# Side-chain swaps in a minibinder against a DUF1054 protein

The target was a DUF1054 domain-containing protein from Clostridiales Family XVII. Incertae Sedis: MYQFPGFTKEDFKVFLIPEFHERMSRLRTQIRPKLAMLGEDLAPQLATLTGHPMFPHTASHARRRVNPPDDTWVAFSRSERGYKRYAHFEVGVALDYVFIRFVIKPEGEEDKRVLIRYLEENGPVALALSDPRPLYWYRDDHGKDPLPLARIGSDEWPEIIRHAQVKSHGFTVGVVIPSDDPVVRSAELIGQAYNTVAHLVPLYRSSLSVIQPQS

The starting design was a 93-residue minibinder: MLSKEDKKKAKKLALKVIKDFLKKLKDPELRSTVSKSKISRFSNPDSGLGYHVFVAEESDEEIDINAKSFKFSVVVFNKDFKVVDEFEIEVKV

Structure prediction before any mutation:
């Protein structure tokens, strides 16, 4: 049985490679197989948490032609055929950190609409989630403009709702773990990801539309 | 670098994964079980060396059941997680 080995310093350094084709080659050969292993190890555990199969999908970045990606991930979706149309979880890697997050991409319009209704009906308590690490709401899933969930109250709420309502925006909540933290350097990351996703499951359950990936 | 024998074994294993992908995609009862990627293993009994073969369908979108072709990325790595071969396979439907 193979096992996810963790990320090394050399893995994080892939994101320093400036040339597009070289970085893409290293992402495909060095990073993506590790994320696929993590995905296979973690997916059964996430299925227990969610009550749905959580099929792993490694990001391919197939539409990139010029600017190489600054991060990459494995996504866990209830659809075997893809993830972008559904609320999902991601475990990913960038130059200085690993991330674990709940995500709805802009393409997940129906799940996002359901989540927005839930957020509107419940107010800030809908994001009163906790994890031993700080949880953040992100303006986009690449880490810009993070707002700690602990600082979200009635003053912040209208912007969060307004931002989520924009058609081209997604919705992202999660944690980051610095690249030098021992937990990212071994299979211990699997247990960390499980625990963090368990804390994010309420968002997943509150985003389930009638659209089903089966048959 | 893989030996010529082991490279043939890796390609054969990748083609088996792709054949299973296509079989599931075309069967209405199995279609929901098709996955974008799989890791498989083989070993060479003469050398005692073992390898992992990672096969992934190359798209960011949901798998298109009506597509006329599919492209797969194949990465072969050893027990120490070093890449020893990489190639692509395109299949037409």
């Amino acid at each position: 049985m193979y096992q996810f080995p963790g990320f090394t310093k050399e893995d994080f350094k892939v994101f320093l490679i400036p040339e597009f084709h070289e970085r893409m080659s290293r992402l495909r050969t060095q990073i993506r197989p590790k994320l696929a292993m993590l995905g296979e190890d973690l997916a059964p555990q996430l299925a227990t948490l969610t009550g749905h199969p959580m099929f792993p999908h490694t990001a391919s970045h197939a539409r990139r032609r010029v600017n190489p990606p600054d991060d990459t991930w494995v996504a866990f979706s209830r659809s075997e055929r893809g993830y972008k149309r559904y609320a999902h979880f991601e475990v990913g890697v960038a130059l200085d950190y690993v991330f674990i997050r709940f995500v709805i991409k802009p393409e997940g319009e129906e799940d996002k609409r359901v989540l927005i209704r839930y957020l509107e009906e419940n107010g800030p308590v809908a994001l009163a989630l906790s994890d031993p690490r700080p949880l953040y709401w992100y303006r986009d899933d690449h880490g810009k403009d993070p707002l700690p969930l602990a600082r979200i109250g009635s003053d912040e709420w209208p912007e969060i709702i307004r931002h989520a309502q924009v058609k081209s925006h997604g919705f992202t909540v999660g944690v980051v773990i610095p690249s030098d933290d021992p937990v990212v350097r071994s299979a211990e990351l699997i247990g960390q990801a499980y625990n963090t996703v368990a804390h994010l499951v309420p968002l997943y359950r509150s985003s389930l539309s009638v659209i089903q990936p089966q048959s | 670098m893989l030996s010529k024998e082991d490279k043939k074994k890796a390609k054969k294993l990748a083609l088996k994964v792709i054949k299973d992908f296509l079989k599931k995609l075309k069967d209405p009862e199995l279609r929901s079980t098709v996955s974008k990627s799989k890791i498989s293993r083989f070993s060479n009994p003469d050398s005692g060396l073992g390898y992992h073969v990672f096969v992934a369908e190359e798209s960011d979108e949901e798998i298109d059941i009506n597509a006329k072709s599919f492209k797969f990325s194949v990465v072969v790595f050893n027990k120490d997680f070093k890449v020893v071969d990489e190639f692509e396979i395109e299949v037409k439907v």

The target's site combined a helical face (S25 to E40), the chain ends, T58 and the loop following it, and an arginine-bearing loop from E80 to Y86. The binder laid its strands against the helical face and offered an acidic loop, E58 to E62, to the basic residues nearby.

All structures and binding effects here were computed, and none was measured. Each step altered the baseline, the best design up to that point, and every swap refers to a binder residue.

## F54L, E58S, I63V and E86Q

Applied to the starting design, these swaps were predicted to disfavor binding. F54 had rested on target R32, P33 and A36, while E58 formed a salt bridge with R32. I63 had shared a backbone hydrogen bond with target R81, and E86 lay against target T29. The variant could not be placed reliably, and no single swap could be blamed.

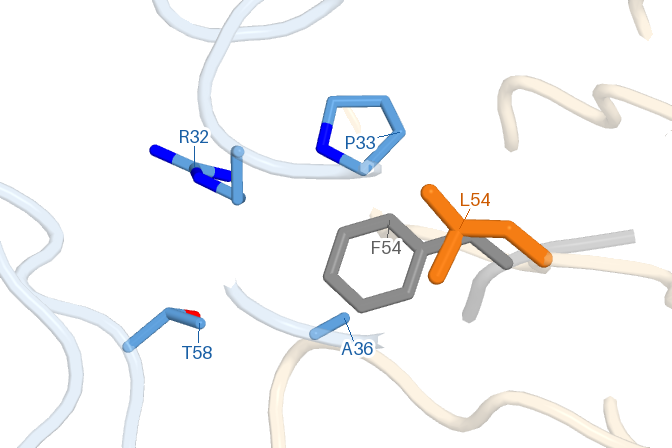
F54L near target R32, P33 and A36, with the old side chain gray, the new one orange and target residues blue. These views use one predicted model apiece and draw its polar contacts as dashes; only those that persist from model to model count as bonds in the text.

## S32A, R41E and E61R

After these swaps, the binder was predicted to bind more loosely, and its pose was uncertain. Binder S32 and R41 had only grazed the target, but E61 had paired with target R63. Facing that arginine with another plausibly replaced attraction with repulsion, though this was not tested separately.

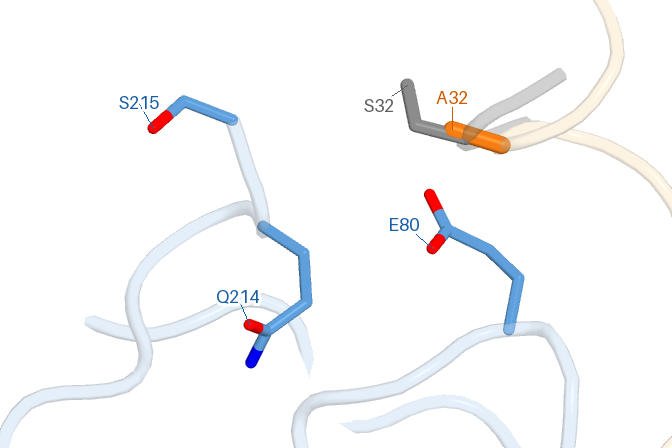
S32A near target E80, Q214 and S215.

## A56Q

The A56Q variant was predicted to associate more readily than the baseline. On the second strand, alanine had scarcely reached target R32. Glutamine lay against it and hydrogen-bonded to target T58 and S60, suggesting that a longer, polar side chain had found unused partners. Binder R41 also gained a salt bridge to target E40, while K36 and I65 lost some packing. This became the baseline.

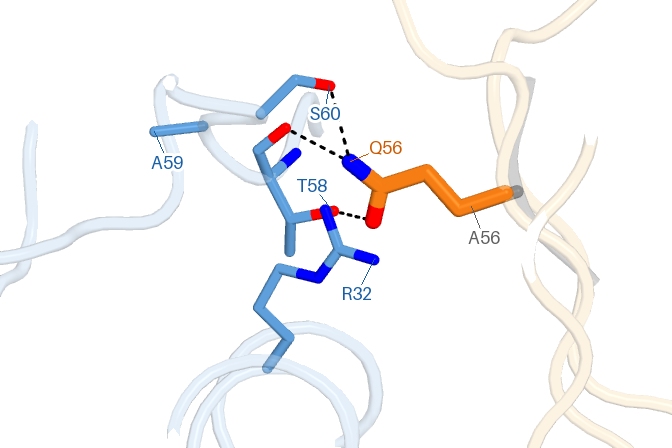
A56Q with target R32, T58 and S60.

## H52Q and E61G

Together, these swaps disfavored binding in the prediction. H52 had leaned on target Y2, and glycine removed the carboxylate with which E61 engaged target R63. No dependable pose emerged, so the baseline stayed.

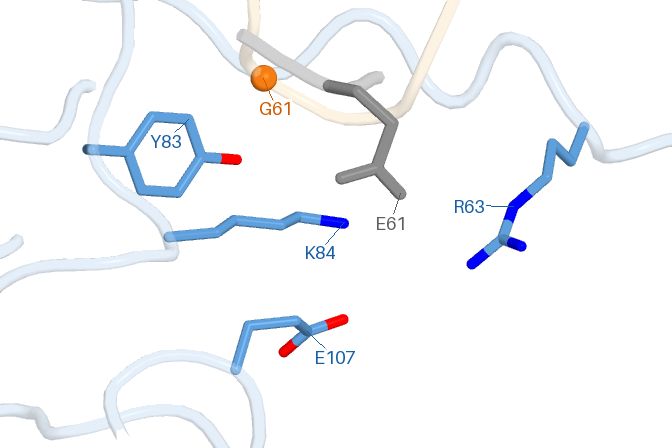
E61G near target R63, K84 and E107.

## K36T, F54M and V75F

After these swaps, the binder was expected to bind far more loosely. K36 had been marginal, but F54 and V75 both met the helical face around target P33. Trading a flat ring for a flexible chain while enlarging its neighbor may have spoiled the fit, although there was no trustworthy pose to confirm it.

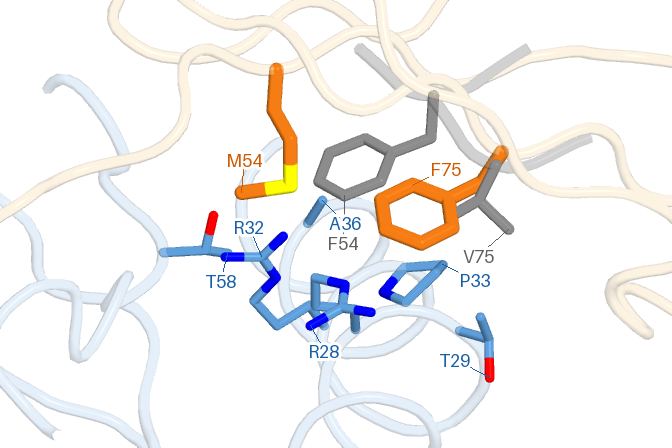
F54M and V75F overlaid on the earlier pose, near target T29, R32, P33 and A36.

## H52Q

This variant was predicted to associate less readily than the baseline, and its placement was unclear. Glutamine lacks the ring that histidine had set against target Y2, which may have mattered in these surroundings.

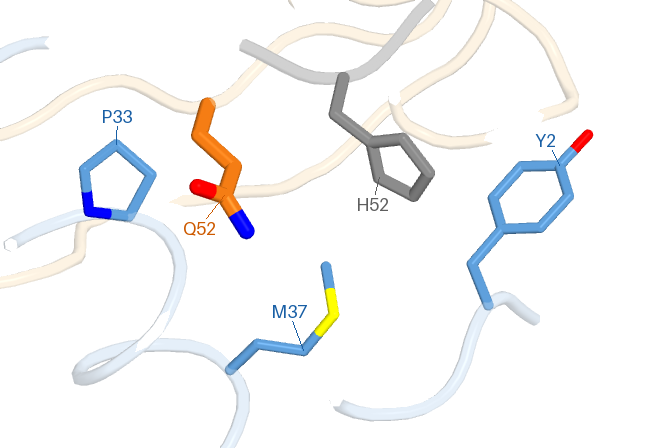
H52Q overlaid on the earlier pose, near target Y2, P33 and M37.

## E61G

On its own, E61G strongly disfavored predicted binding and left the pose unresolved. E61 had sat close to the like-charged target E107, but also packed and paired with target R63. On this baseline, losing that pairing or loosening the loop apparently outweighed any relief from repulsion.

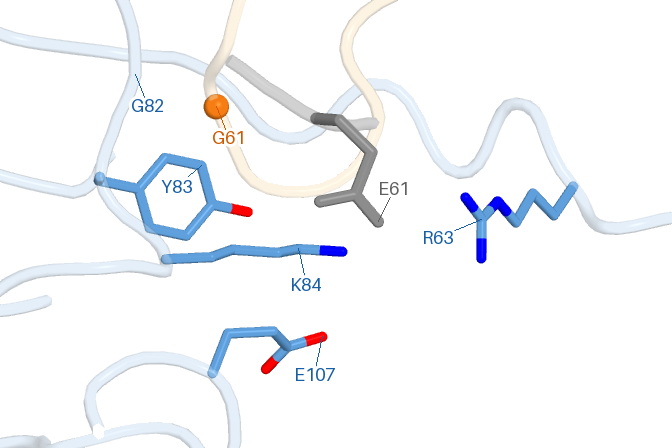
E61G overlaid on the earlier pose, near target R63, K84 and E107.

## S32Q, E57L, E58M and E62M

After these swaps, the binder was predicted to bind much more weakly, with no settled pose. Binder S32 and E57 had been peripheral, whereas E58 and E62 formed salt bridges with target R32 and R85. Methionine has comparable reach but no charge, so it could preserve neither.

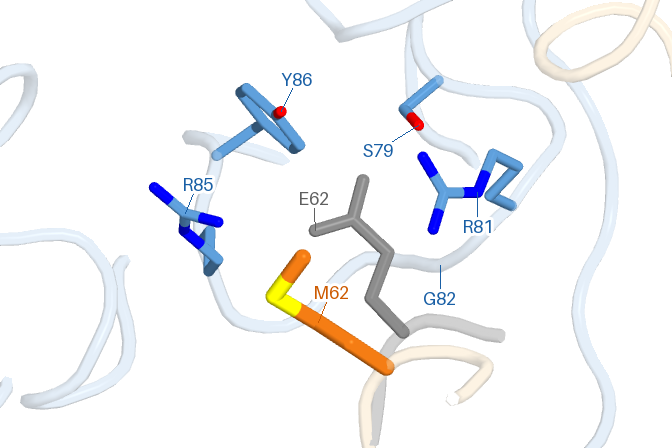
E62M overlaid on the earlier pose, near target R81, R85 and Y86.

## F77L

The F77L variant was predicted to associate less readily. From the third strand, phenylalanine had spanned target P33 and M37, but the smaller leucine reached only P33, a plausible cost. Binder D60 also shifted, gaining a salt bridge to target K84 while losing contacts with H61 and the R63 backbone.

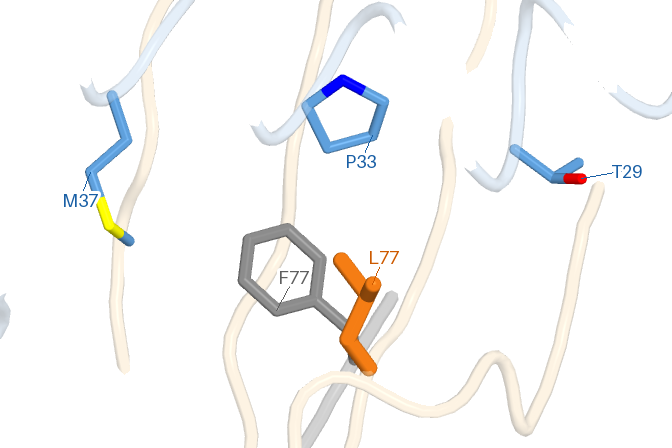
F77L with target T29, P33 and M37.

## S40I and E61G

This pair strongly disfavored computed binding and gave no credible pose. Binder S40, on the first strand, had no persistent target contact. E61G again removed the salt bridge to target R63, and since it had fared very poorly alone, little could be learned about S40I.

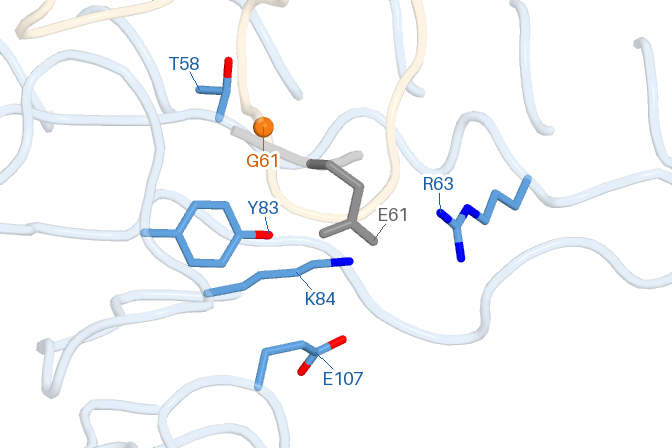
E61G overlaid on the earlier pose, near target T58, R63 and K84.

## S35A and E62M

After these swaps, the binder was expected to bind far more loosely and could not be positioned with confidence. S35 had only brushed target P56 and E80. E62 had lain along target R81 and paired with R85, making its lost charge the likelier, though unproven, cause.

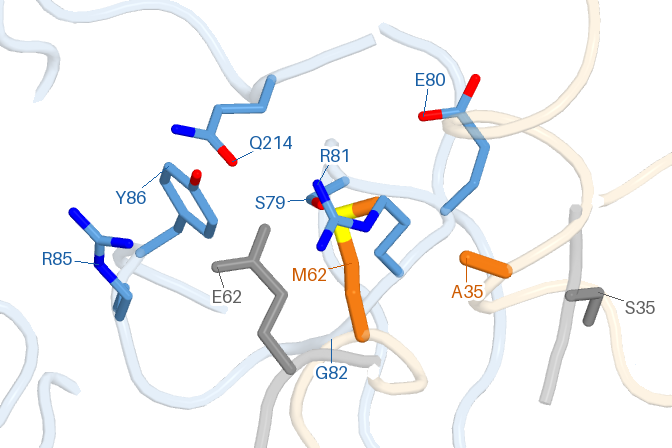
E62M and S35A overlaid on the earlier pose, near target E80, R81 and R85.

## E61L, I63V, D64I and E86K

This variant was predicted to associate much less readily, again without a reliable pose. D64 had no lasting contact, but I63 had held target R81. Leucine at 61 could not form a salt bridge with target R63, and lysine at 86 put a positive charge where glutamate had paired with target R28. Any of these might have contributed.

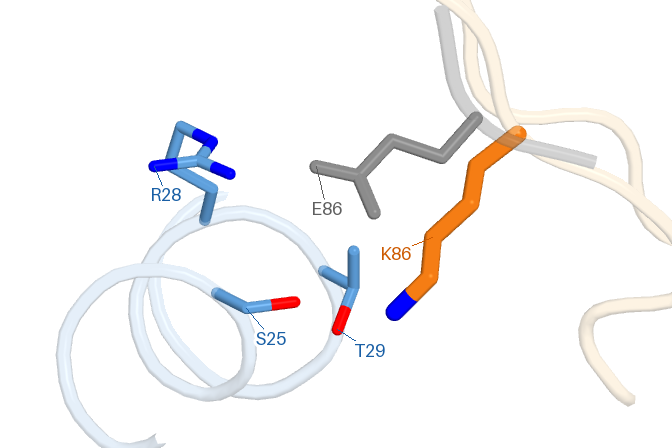
E86K overlaid on the earlier pose, near target S25, R28 and T29.

## H52Q and V83A

Applied to the baseline, this pair favored predicted binding. Q52 kept the contact with target Y2, while A83, in a loop, largely withdrew from target T29. Packing was also lost between E61 and target R63, and between V75 and target P33. Since H52Q alone had fared worse on the same baseline, V83A made the difference in its company, though the contacts did not explain how. Both were carried forward.

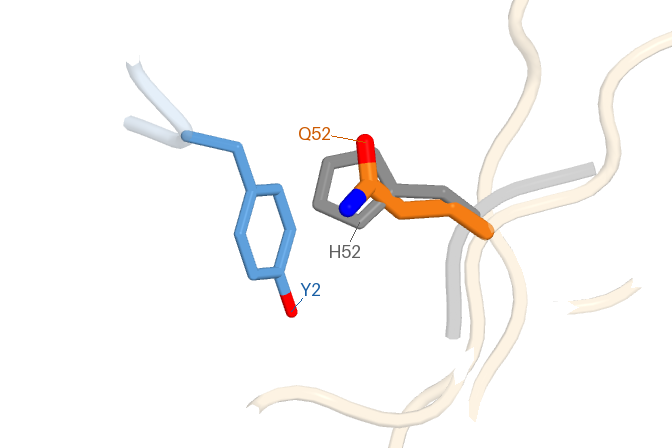
H52Q beside target Y2.

## S40T, Q52L, Q56A and D60E

After these swaps, the modelled binding was far looser, and the pose was doubtful. Binder S40 had been uninvolved, and Q52 had touched target Y2. Alanine at 56 could not retain the hydrogen bonds to target R32, T58 and S60. D60 had bonded to the target backbone from H61 to R63, a geometry that the longer glutamate might not fit.

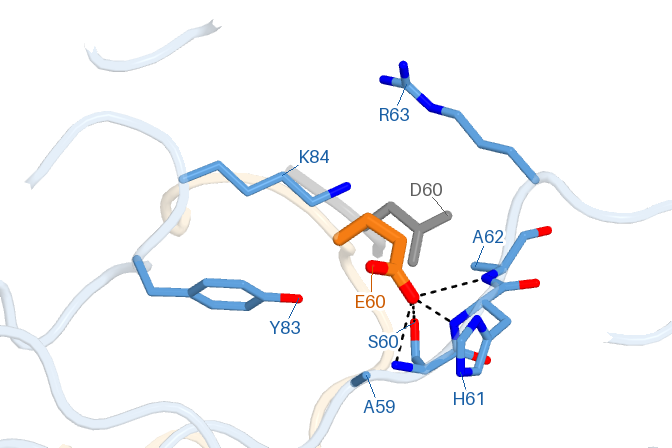
D60E near target H61, A62, R63 and K84.

## E58S

The E58S variant was predicted to associate far less readily. Serine made a backbone hydrogen bond to target S60, but the salt bridge to target R32 vanished, as did the hydrogen bonds from Q56 to both residues. New contacts from D60 and E62 did not compensate. E58 therefore seemed to support a small polar network as well as its own charge pair.

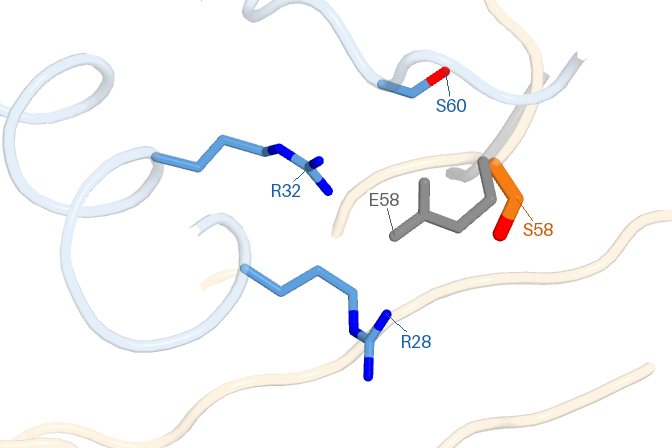
E58S with target R28, R32 and S60.

## S40I, F77L and E86D

Together, these swaps favored computed binding and formed the new baseline. I40 made no sustained contact. L77 stayed on target P33, and D86, on the fourth strand, preserved the contacts with target R28 and T29. Binder S73 and V75 gained packing against R28, and Q52 against target M37. F77 had already lost M37 in the preceding baseline, perhaps making leucine less costly than before, but no swap could be credited individually.

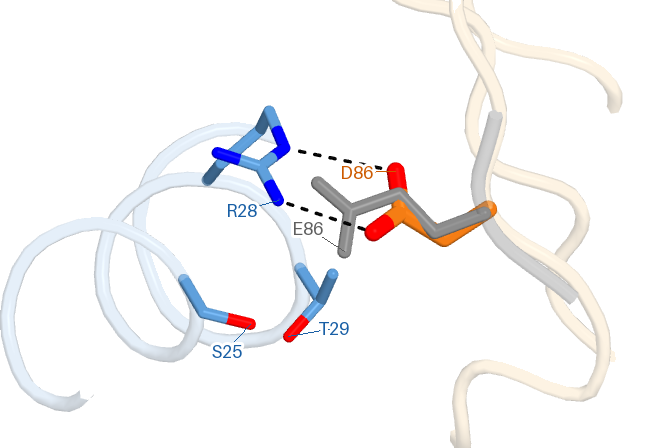
E86D with target S25, R28 and T29.

## V34P, E61G, F70Y and D80N

After these swaps, the binder was predicted to bind more tightly, and all were kept. P34 gave up the contact with target R81, G61 lost the salt bridge to target R63, and neither Y70 nor N80 touched the target consistently. Elsewhere, I39 gained packing on target E40, F54 on M37, and R41 hydrogen-bonded to the Y2 backbone, while S35, G50 and Q52 lost contacts. A slight reseating is possible, but the contacts did not clearly explain why E61G was now tolerated.

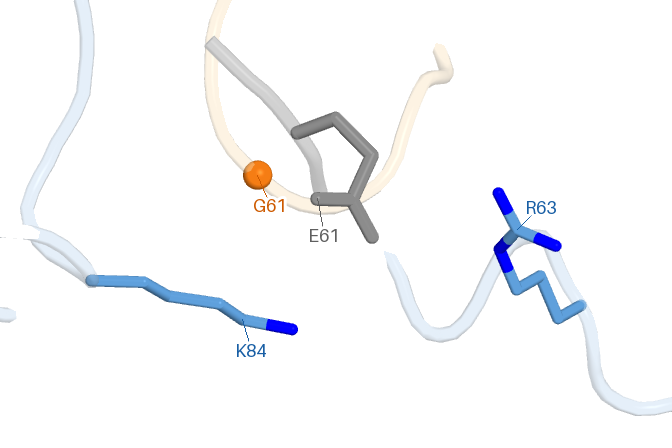
E61G near target R63 and K84.

## The resulting design

That last variant was the best overall, with a confidently modelled interface and far better predicted binding than the start. It carried V34P, S40I, H52Q, A56Q, E61G, F70Y, F77L, D80N, V83A and E86D.

Its sequence was: MLSKEDKKKAKKLALKVIKDFLKKLKDPELRSTPSKSKIIRFSNPDSGLGYQVFVQEESDGEIDINAKSYKFSVVVLNKNFKAVDDFEIEVKV

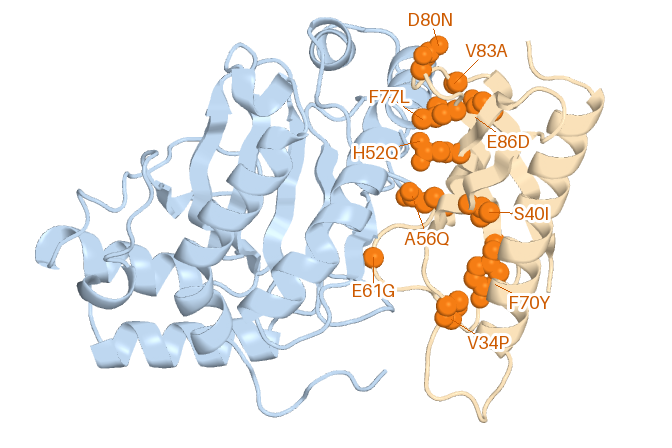
The final complex, with the target pale blue, the binder pale orange and side chains differing from the start as orange spheres.

## What this target wants

The predictions favored hydrophobic cover over the target's helical face, supplied by binder I39, F54, V75, L77 and F81, with R41 pairing with target E40 at its edge. The clearest single-swap evidence supported glutamine at 56 and glutamate at 58, both engaging target R32 and S60. The favored designs also kept D60 against the target's H61–R63 backbone, E62 on target R85, the I63 backbone on target R81, and an acid at 86 facing target R28.

The predictions argued against neutralizing or reversing the acids at 58, 62 and 86, or reshaping 54 and 75, although apart from 58 that evidence came from combined swaps. H52Q, E61G and F77L each lowered predicted binding alone yet appeared in the best design, so they were favored only in particular combinations.